# Substitutions in a nanobody directed at a mouse HIN-200 domain

A tryptophan in a surface loop was the most distinctive residue of the site examined here, on the HIN-200 domain of mouse pyrin and HIN domain-containing protein 1. All structures and binding outcomes below were predicted by computation, and none was measured.

Target sequence: NVPKEPSEENGHQQGSKKVMVLKVTEPFSYDVTEEKMFHATVATETEFFRVKVFDIVLKEKFIPNKVLTISNYVGCNGFINIYSASSVSEVNDGEPMNIPLSLRKSANRTPKINYLCSKKRGIFVNGVFTVCKKEEKWNYICYEIGDDTGMMEVEVYGRLTNIACNPGDKLRLICFKLIPDEEKAQLRSTTHSNMQVI

Starting nanobody: EVQLVESGGGVVQPGGSLRLSCAASGFALRPVNNYWYRQAAGIERELIARIKGDDKRKYVDSVKGRFTISRDNSENTMYLQMNSLRAEDTGLYYCAALGWTSSDEDYHYYWGQGTLVTVSS

Residues were numbered sequentially along each chain, not by an antibody scheme. Initially, target Trp138 lay against binder Leu47 and Val60 of the framework and Arg50 and Lys58 of CDR2. CDR2 also reached target Glu136, Thr161 and Asn162, CDR1 met target Val32, and CDR3 contributed the rings of binder Trp100 and Tyr107. Each variant was built on, and compared with, the best design so far, termed the template.

## 1. D55G+W100T

D55G+W100T probably ranked worse and was not kept. Binder Trp100 had covered target Tyr30, Asp31, Val32, Arg159 and Thr191 and hydrogen-bonded to the Tyr30 backbone, whereas Asp55 in CDR2 had no stable partner. Threonine offers much less surface, and glycine may have loosened CDR2, but the variant could not be placed reliably and the cause remained open.

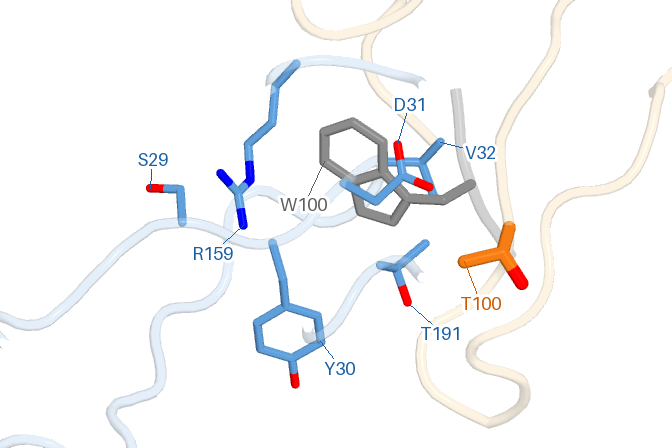
W100T near target Tyr30, Asp31, Val32, Arg159 and Thr191, with the old side chain gray, the new one orange and target residues blue. Dashes in these pictures mark polar contacts in a single prediction; a bond that most other predictions lack is treated as absent in the text.

## 2. D104Y+E105N

D104Y+E105N was predicted to impair binding and was discarded. Both CDR3 acids had only grazed the target, Asp104 at Thr191 and Glu105 at Asn77, Phe124, Thr190 and Thr191. No dependable complex emerged. Losing negative charge may have mattered, although such light contacts explained little.

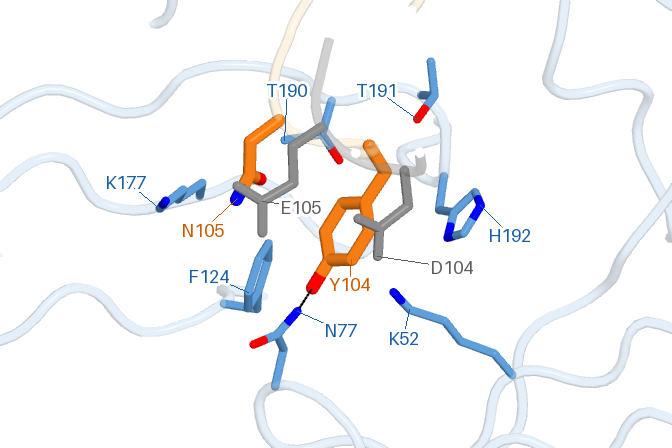
D104Y+E105N near target Lys52, Lys177, Thr190, Thr191 and His192.

## 3. G53S+W100A

G53S+W100A ranked better and became the template. In CDR2, Ser53 hydrogen-bonded to target Asn162, as glycine had through its backbone. Ala100 gave up most of the tryptophan's contacts, but binder Pro31 now rested on target Val32 and Glu34, and binder Leu98 on target Tyr157. Binder Lys52 lost its packing against target Thr161, and binder Tyr107 its bond to the target Thr190 backbone. The loops appeared to have resettled, with neither substitution separately creditable.

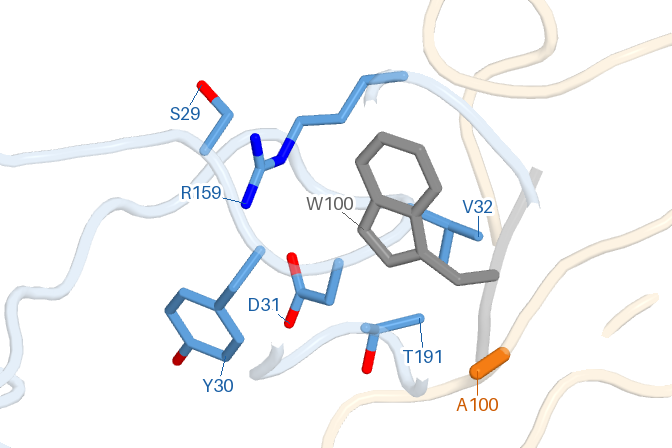
W100A near target Tyr30, Asp31, Val32, Arg159 and Thr191.

## 4. A28T+D54N

With A28T+D54N the ranking was essentially unchanged, so the template stood. Asn54 in CDR2 added a hydrogen bond to target Asn162, while position 28 in CDR1 shifted its light contact from target Val32 to Glu34. Binder Phe27 and Pro31 stopped packing against target Val32, perhaps offsetting gains at target Asn162, Asp31 and Thr161.

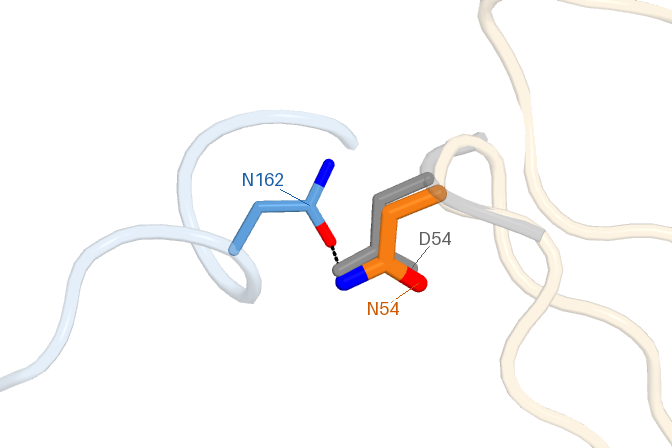
D54N beside target Asn162.

## 5. S53V+G99I

S53V+G99I was a far poorer predicted binder and was dropped. Binder Ser53 had hydrogen-bonded to target Asn162, and Gly99 in CDR3 had brushed target Val32. Valine lacks the hydroxyl, and branched isoleucine restricts a backbone that glycine leaves free. Either could explain why no credible binding mode was found.

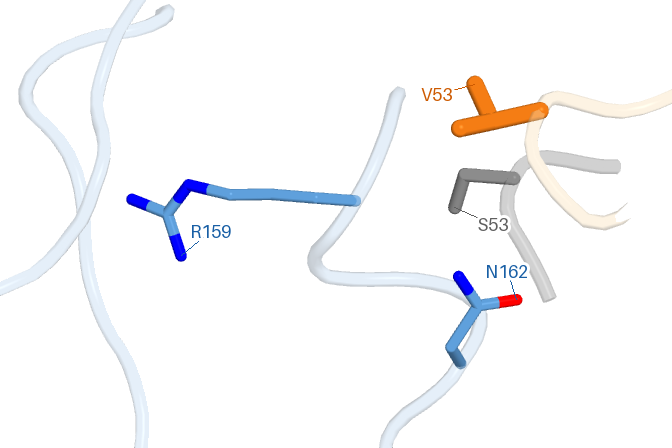
S53V near target Arg159 and Asn162.

## 6. R50L+S102H

The modelled interaction weakened with R50L+S102H, leaving the template in place. Binder Arg50 had lain against target Trp138 and hydrogen-bonded to its backbone, a dual role that leucine cannot fill. Ser102 in CDR3 had scarcely reached target Asp31. The arginine therefore seemed the costlier loss, though the new complex was too uncertain to inspect.

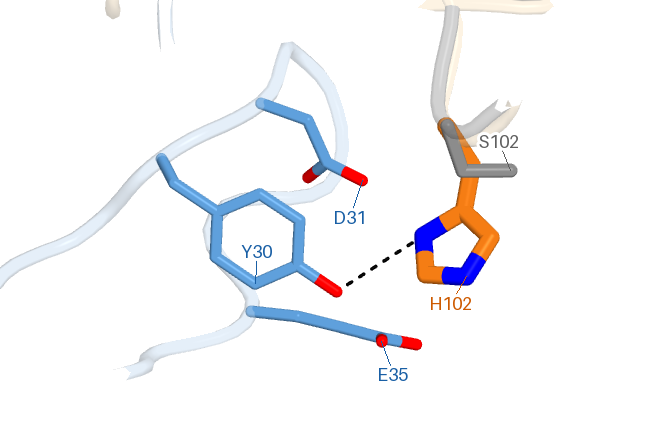
S102H near target Tyr30, Asp31 and Glu35.

## 7. P31L+V32A+E105D

P31L+V32A+E105D was predicted to improve binding and was carried forward. In CDR1, Leu31 retained proline's packing against target Val32 and Glu34, and binder position 32 remained peripheral. Like the template's glutamate, binder Asp105 formed a salt bridge with target Lys52 and hydrogen bonds with Thr190 and Thr191, although the bond to His192 disappeared. Binder Ala100 gained packing against target Thr191, and binder Tyr107 bonded to the target Tyr157 backbone, suggesting a closer CDR3 fit from the combination.

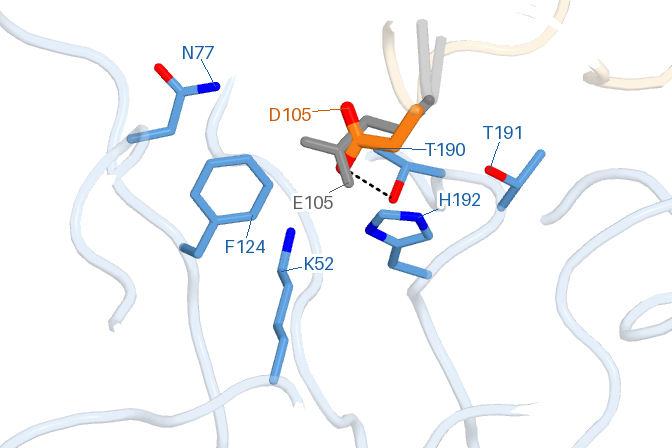
E105D near target Lys52, Thr190, Thr191 and His192.

## 8. K58F+D105N

K58F+D105N ranked far worse and was set aside, with no trustworthy placement on the target. Asparagine preserves the size of binder Asp105 but removes the charge that had paired with target Lys52. That loss was a plausible cause, but so was putting a rigid ring where flexible binder Lys58 had met target Trp138.

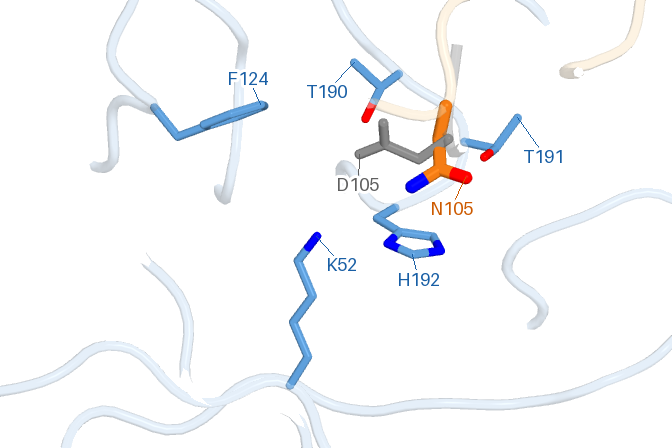
D105N near target Lys52, Phe124, Thr190, Thr191 and His192.

## 9. N33D+D54N

N33D+D54N strengthened the modelled interaction and supplied the next template. Binder Asn54, whose amide can donate as well as accept, again hydrogen-bonded to target Asn162. Position 33 in CDR1 only skimmed target Gly158 and Thr161 before and after, and binder Ala28 lost a backbone bond to target Val32. Since D54N had also appeared in the neutral variant 4, its bond did not guarantee a gain.

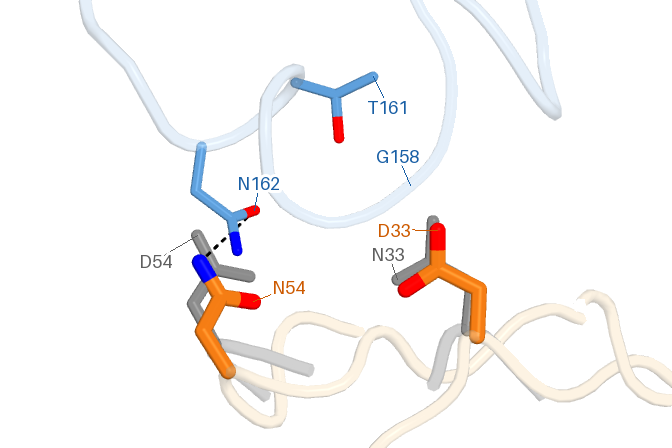
N33D+D54N near target Gly158, Thr161 and Asn162.

## 10. L31P+D55G+D105E+Y109D

L31P+D55G+D105E+Y109D was predicted to impair binding severely and was rejected. Binder Leu31 had spanned target Val32 to Glu34, binder Asp105 had paired with target Lys52, and Tyr109 in CDR3 had hydrogen-bonded to target Asn139. No reliable complex resulted. Because Pro31 and Glu105 had served in earlier templates, suspicion fell more on the new charge at 109 or added flexibility at 55.

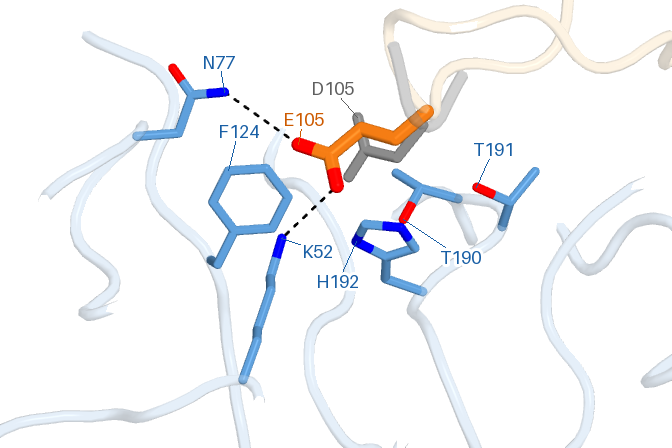
D105E near target Lys52, Thr190, Thr191 and His192.

## 11. A28T+Y109Q

A28T+Y109Q gave a poorer predicted binder and was not adopted. The local contacts looked favorable: binder Thr28 hydrogen-bonded to the target Val32 backbone through both main chain and hydroxyl, and binder Gln109 kept the bond to target Asn139. The cost may have lain elsewhere, since binder Asp105 lost its salt bridge, binder Lys52 its bond to target Asn162, and binder Leu31 its packing against target Thr33.

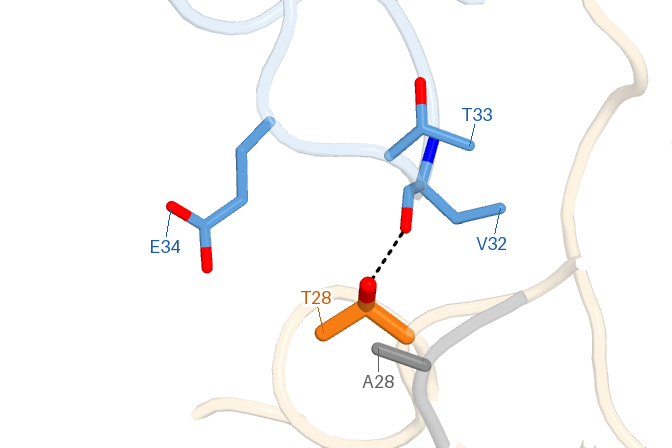
A28T near target Val32, Thr33 and Glu34.

## 12. D33N+N54Y+Y59I+G99V

The modelled interaction became much weaker with D33N+N54Y+Y59I+G99V, and the template was retained. Tyrosine replaced the binder amide that had bonded to target Asn162, while binder Asp33, Tyr59 and Gly99 had made only marginal contacts. As in variant 5, a branched residue at 99 accompanied an ill-defined complex, hinting that this position needed glycine.

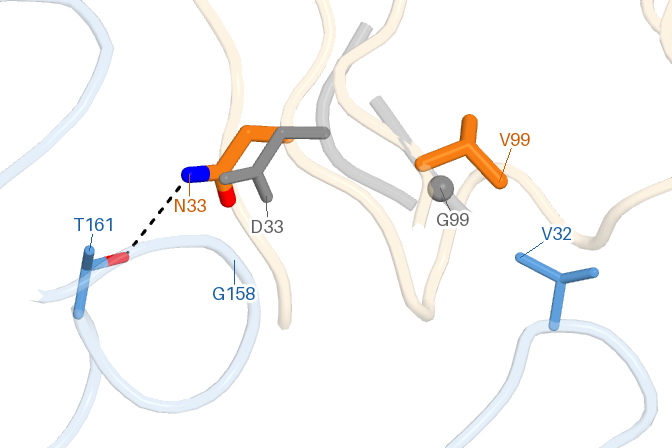
D33N+G99V near target Val32, Gly158 and Thr161.

## 13. L31I+D33I+N54S+L98F

L31I+D33I+N54S+L98F ranked far worse and went no further. Binder Leu31 had fitted against target Val32 to Glu34, and Leu98 in CDR3 against target Tyr157, so altered shapes may have spoiled both hydrophobic contacts. Serine also shortened the reach toward target Asn162, and Ile33 removed a binder charge. Without a convincing model, these effects could not be distinguished.

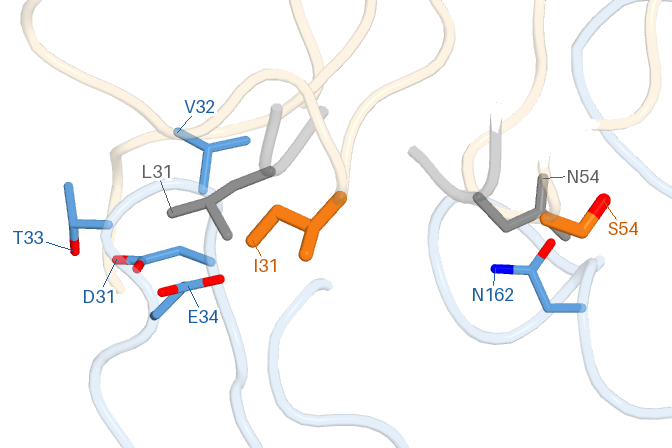
L31I+N54S near target Val32, Thr33, Glu34 and Asn162.

## 14. A28T+N34M+K56D+Y109Q

A28T+N34M+K56D+Y109Q was a better predicted binder and replaced the template. Target Val32 gained a backbone hydrogen bond with binder Thr28 and packing from binder Ala32. The binder Ala100 backbone bonded to target Asp31, while binder Gln109 only grazed target Asn139.

This design differed from variant 11 solely by N34M in CDR1 and K56D in CDR2, so that pair accounted for the reversal. Neither position contacted the target steadily, which suggested an indirect effect on loop conformation or overall charge.

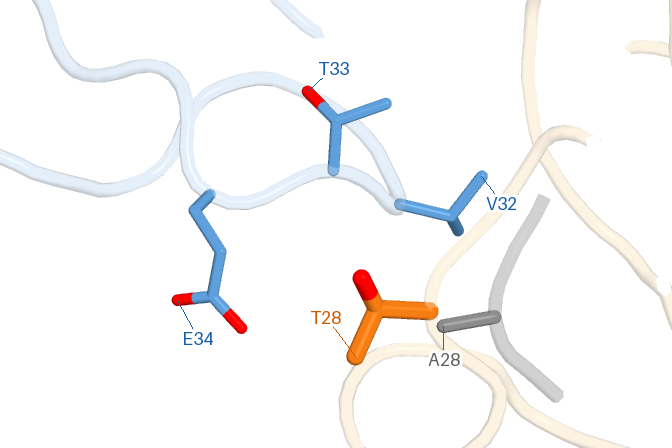
A28T beside target Val32, Thr33 and Glu34.

## 15. T28Y+K52N+A100Y

Predicted binding fell sharply with T28Y+K52N+A100Y, which was discarded. Binder Lys52 had hydrogen-bonded to target Thr161 and Asn162, possibly beyond an asparagine's reach. Binder Thr28 and Ala100 had made backbone bonds to target Val32 and Asp31, respectively, and tyrosines may have obstructed that close approach. No well-defined complex was available to check either idea.

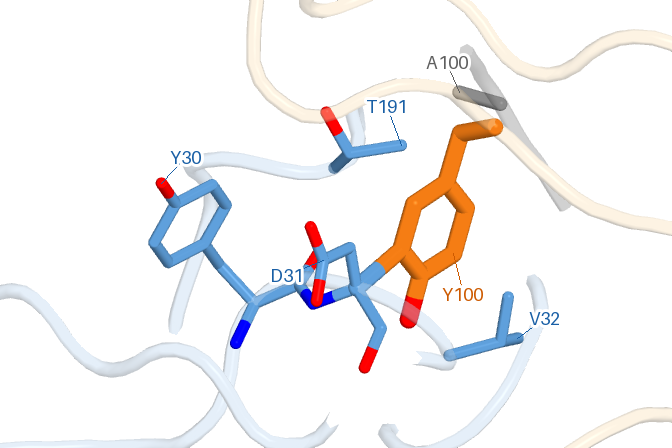
A100Y near target Tyr30, Asp31, Val32 and Thr191.

## 16. L31P+A100W+S103G+Q109Y

L31P+A100W+S103G+Q109Y ranked far worse, lacked a dependable placement and was not kept. Binder Ser103 and Gln109 had contributed little direct contact. Restoring proline may have disturbed packing along target Val32 to Glu34, and tryptophan, although accommodated at the start, may no longer have fitted beside target Asp31 and Thr191.

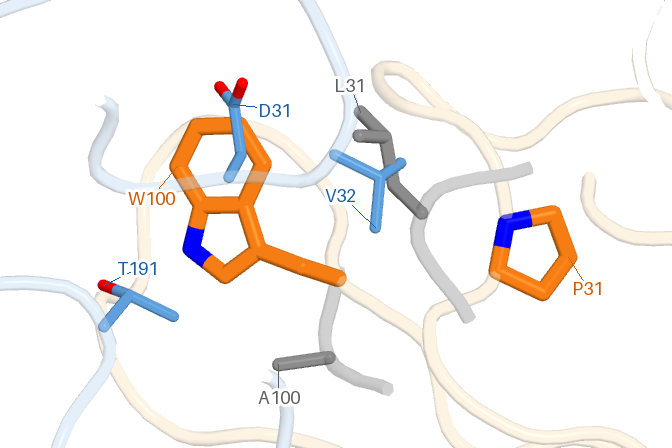
L31P+A100W near target Asp31, Val32 and Thr191, with the old binder superimposed on the new pose.

## The resulting design and the target's preferences

Variant 14 was the best design overall and ranked far better than the start, with moderate confidence in its predicted interface.

Final nanobody: EVQLVESGGGVVQPGGSLRLSCAASGFTLRLADMYWYRQAAGIERELIARIKSNDDRKYVDSVKGRFTISRDNSENTMYLQMNSLRAEDTGLYYCAALGATSSDDDYHQYWGQGTLVTVSS

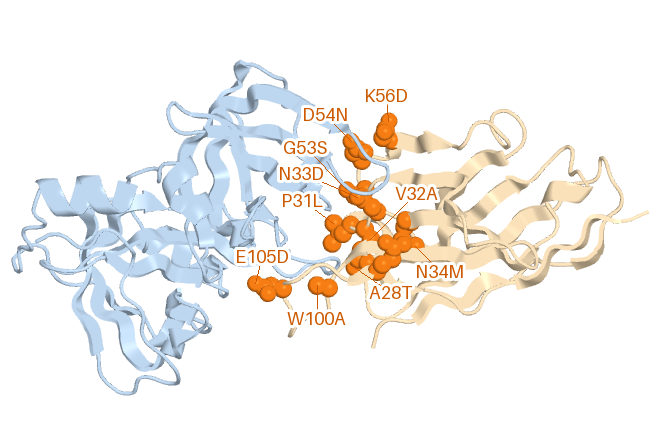
The whole final complex, with the target pale blue, the binder pale orange and side chains that differ from the start as orange spheres.

The predictions favored keeping binder Leu47, Arg50, Lys58 and Val60 around target Trp138, with hydrogen-bonding side chains at binder Lys52, Ser53 and Asn54 facing target Thr161 and Asn162. Target Val32 was suited by hydrophobic binder Phe27, Leu31 and Ala32 and a backbone bond from Thr28, while binder Arg30 paired with target Glu34. In CDR3, the models favored Leu98 and Tyr107 against target Tyr157, small residues at 99 and 100, and acids at 105 and 106 opposite target Lys52 and Lys177.

They disfavored neutralizing binder position 105, branching at 99, returning an aromatic ring to 100, and shortening binder Arg50 or Lys52. Each of these preferences remained an inference, because every variant combined several substitutions.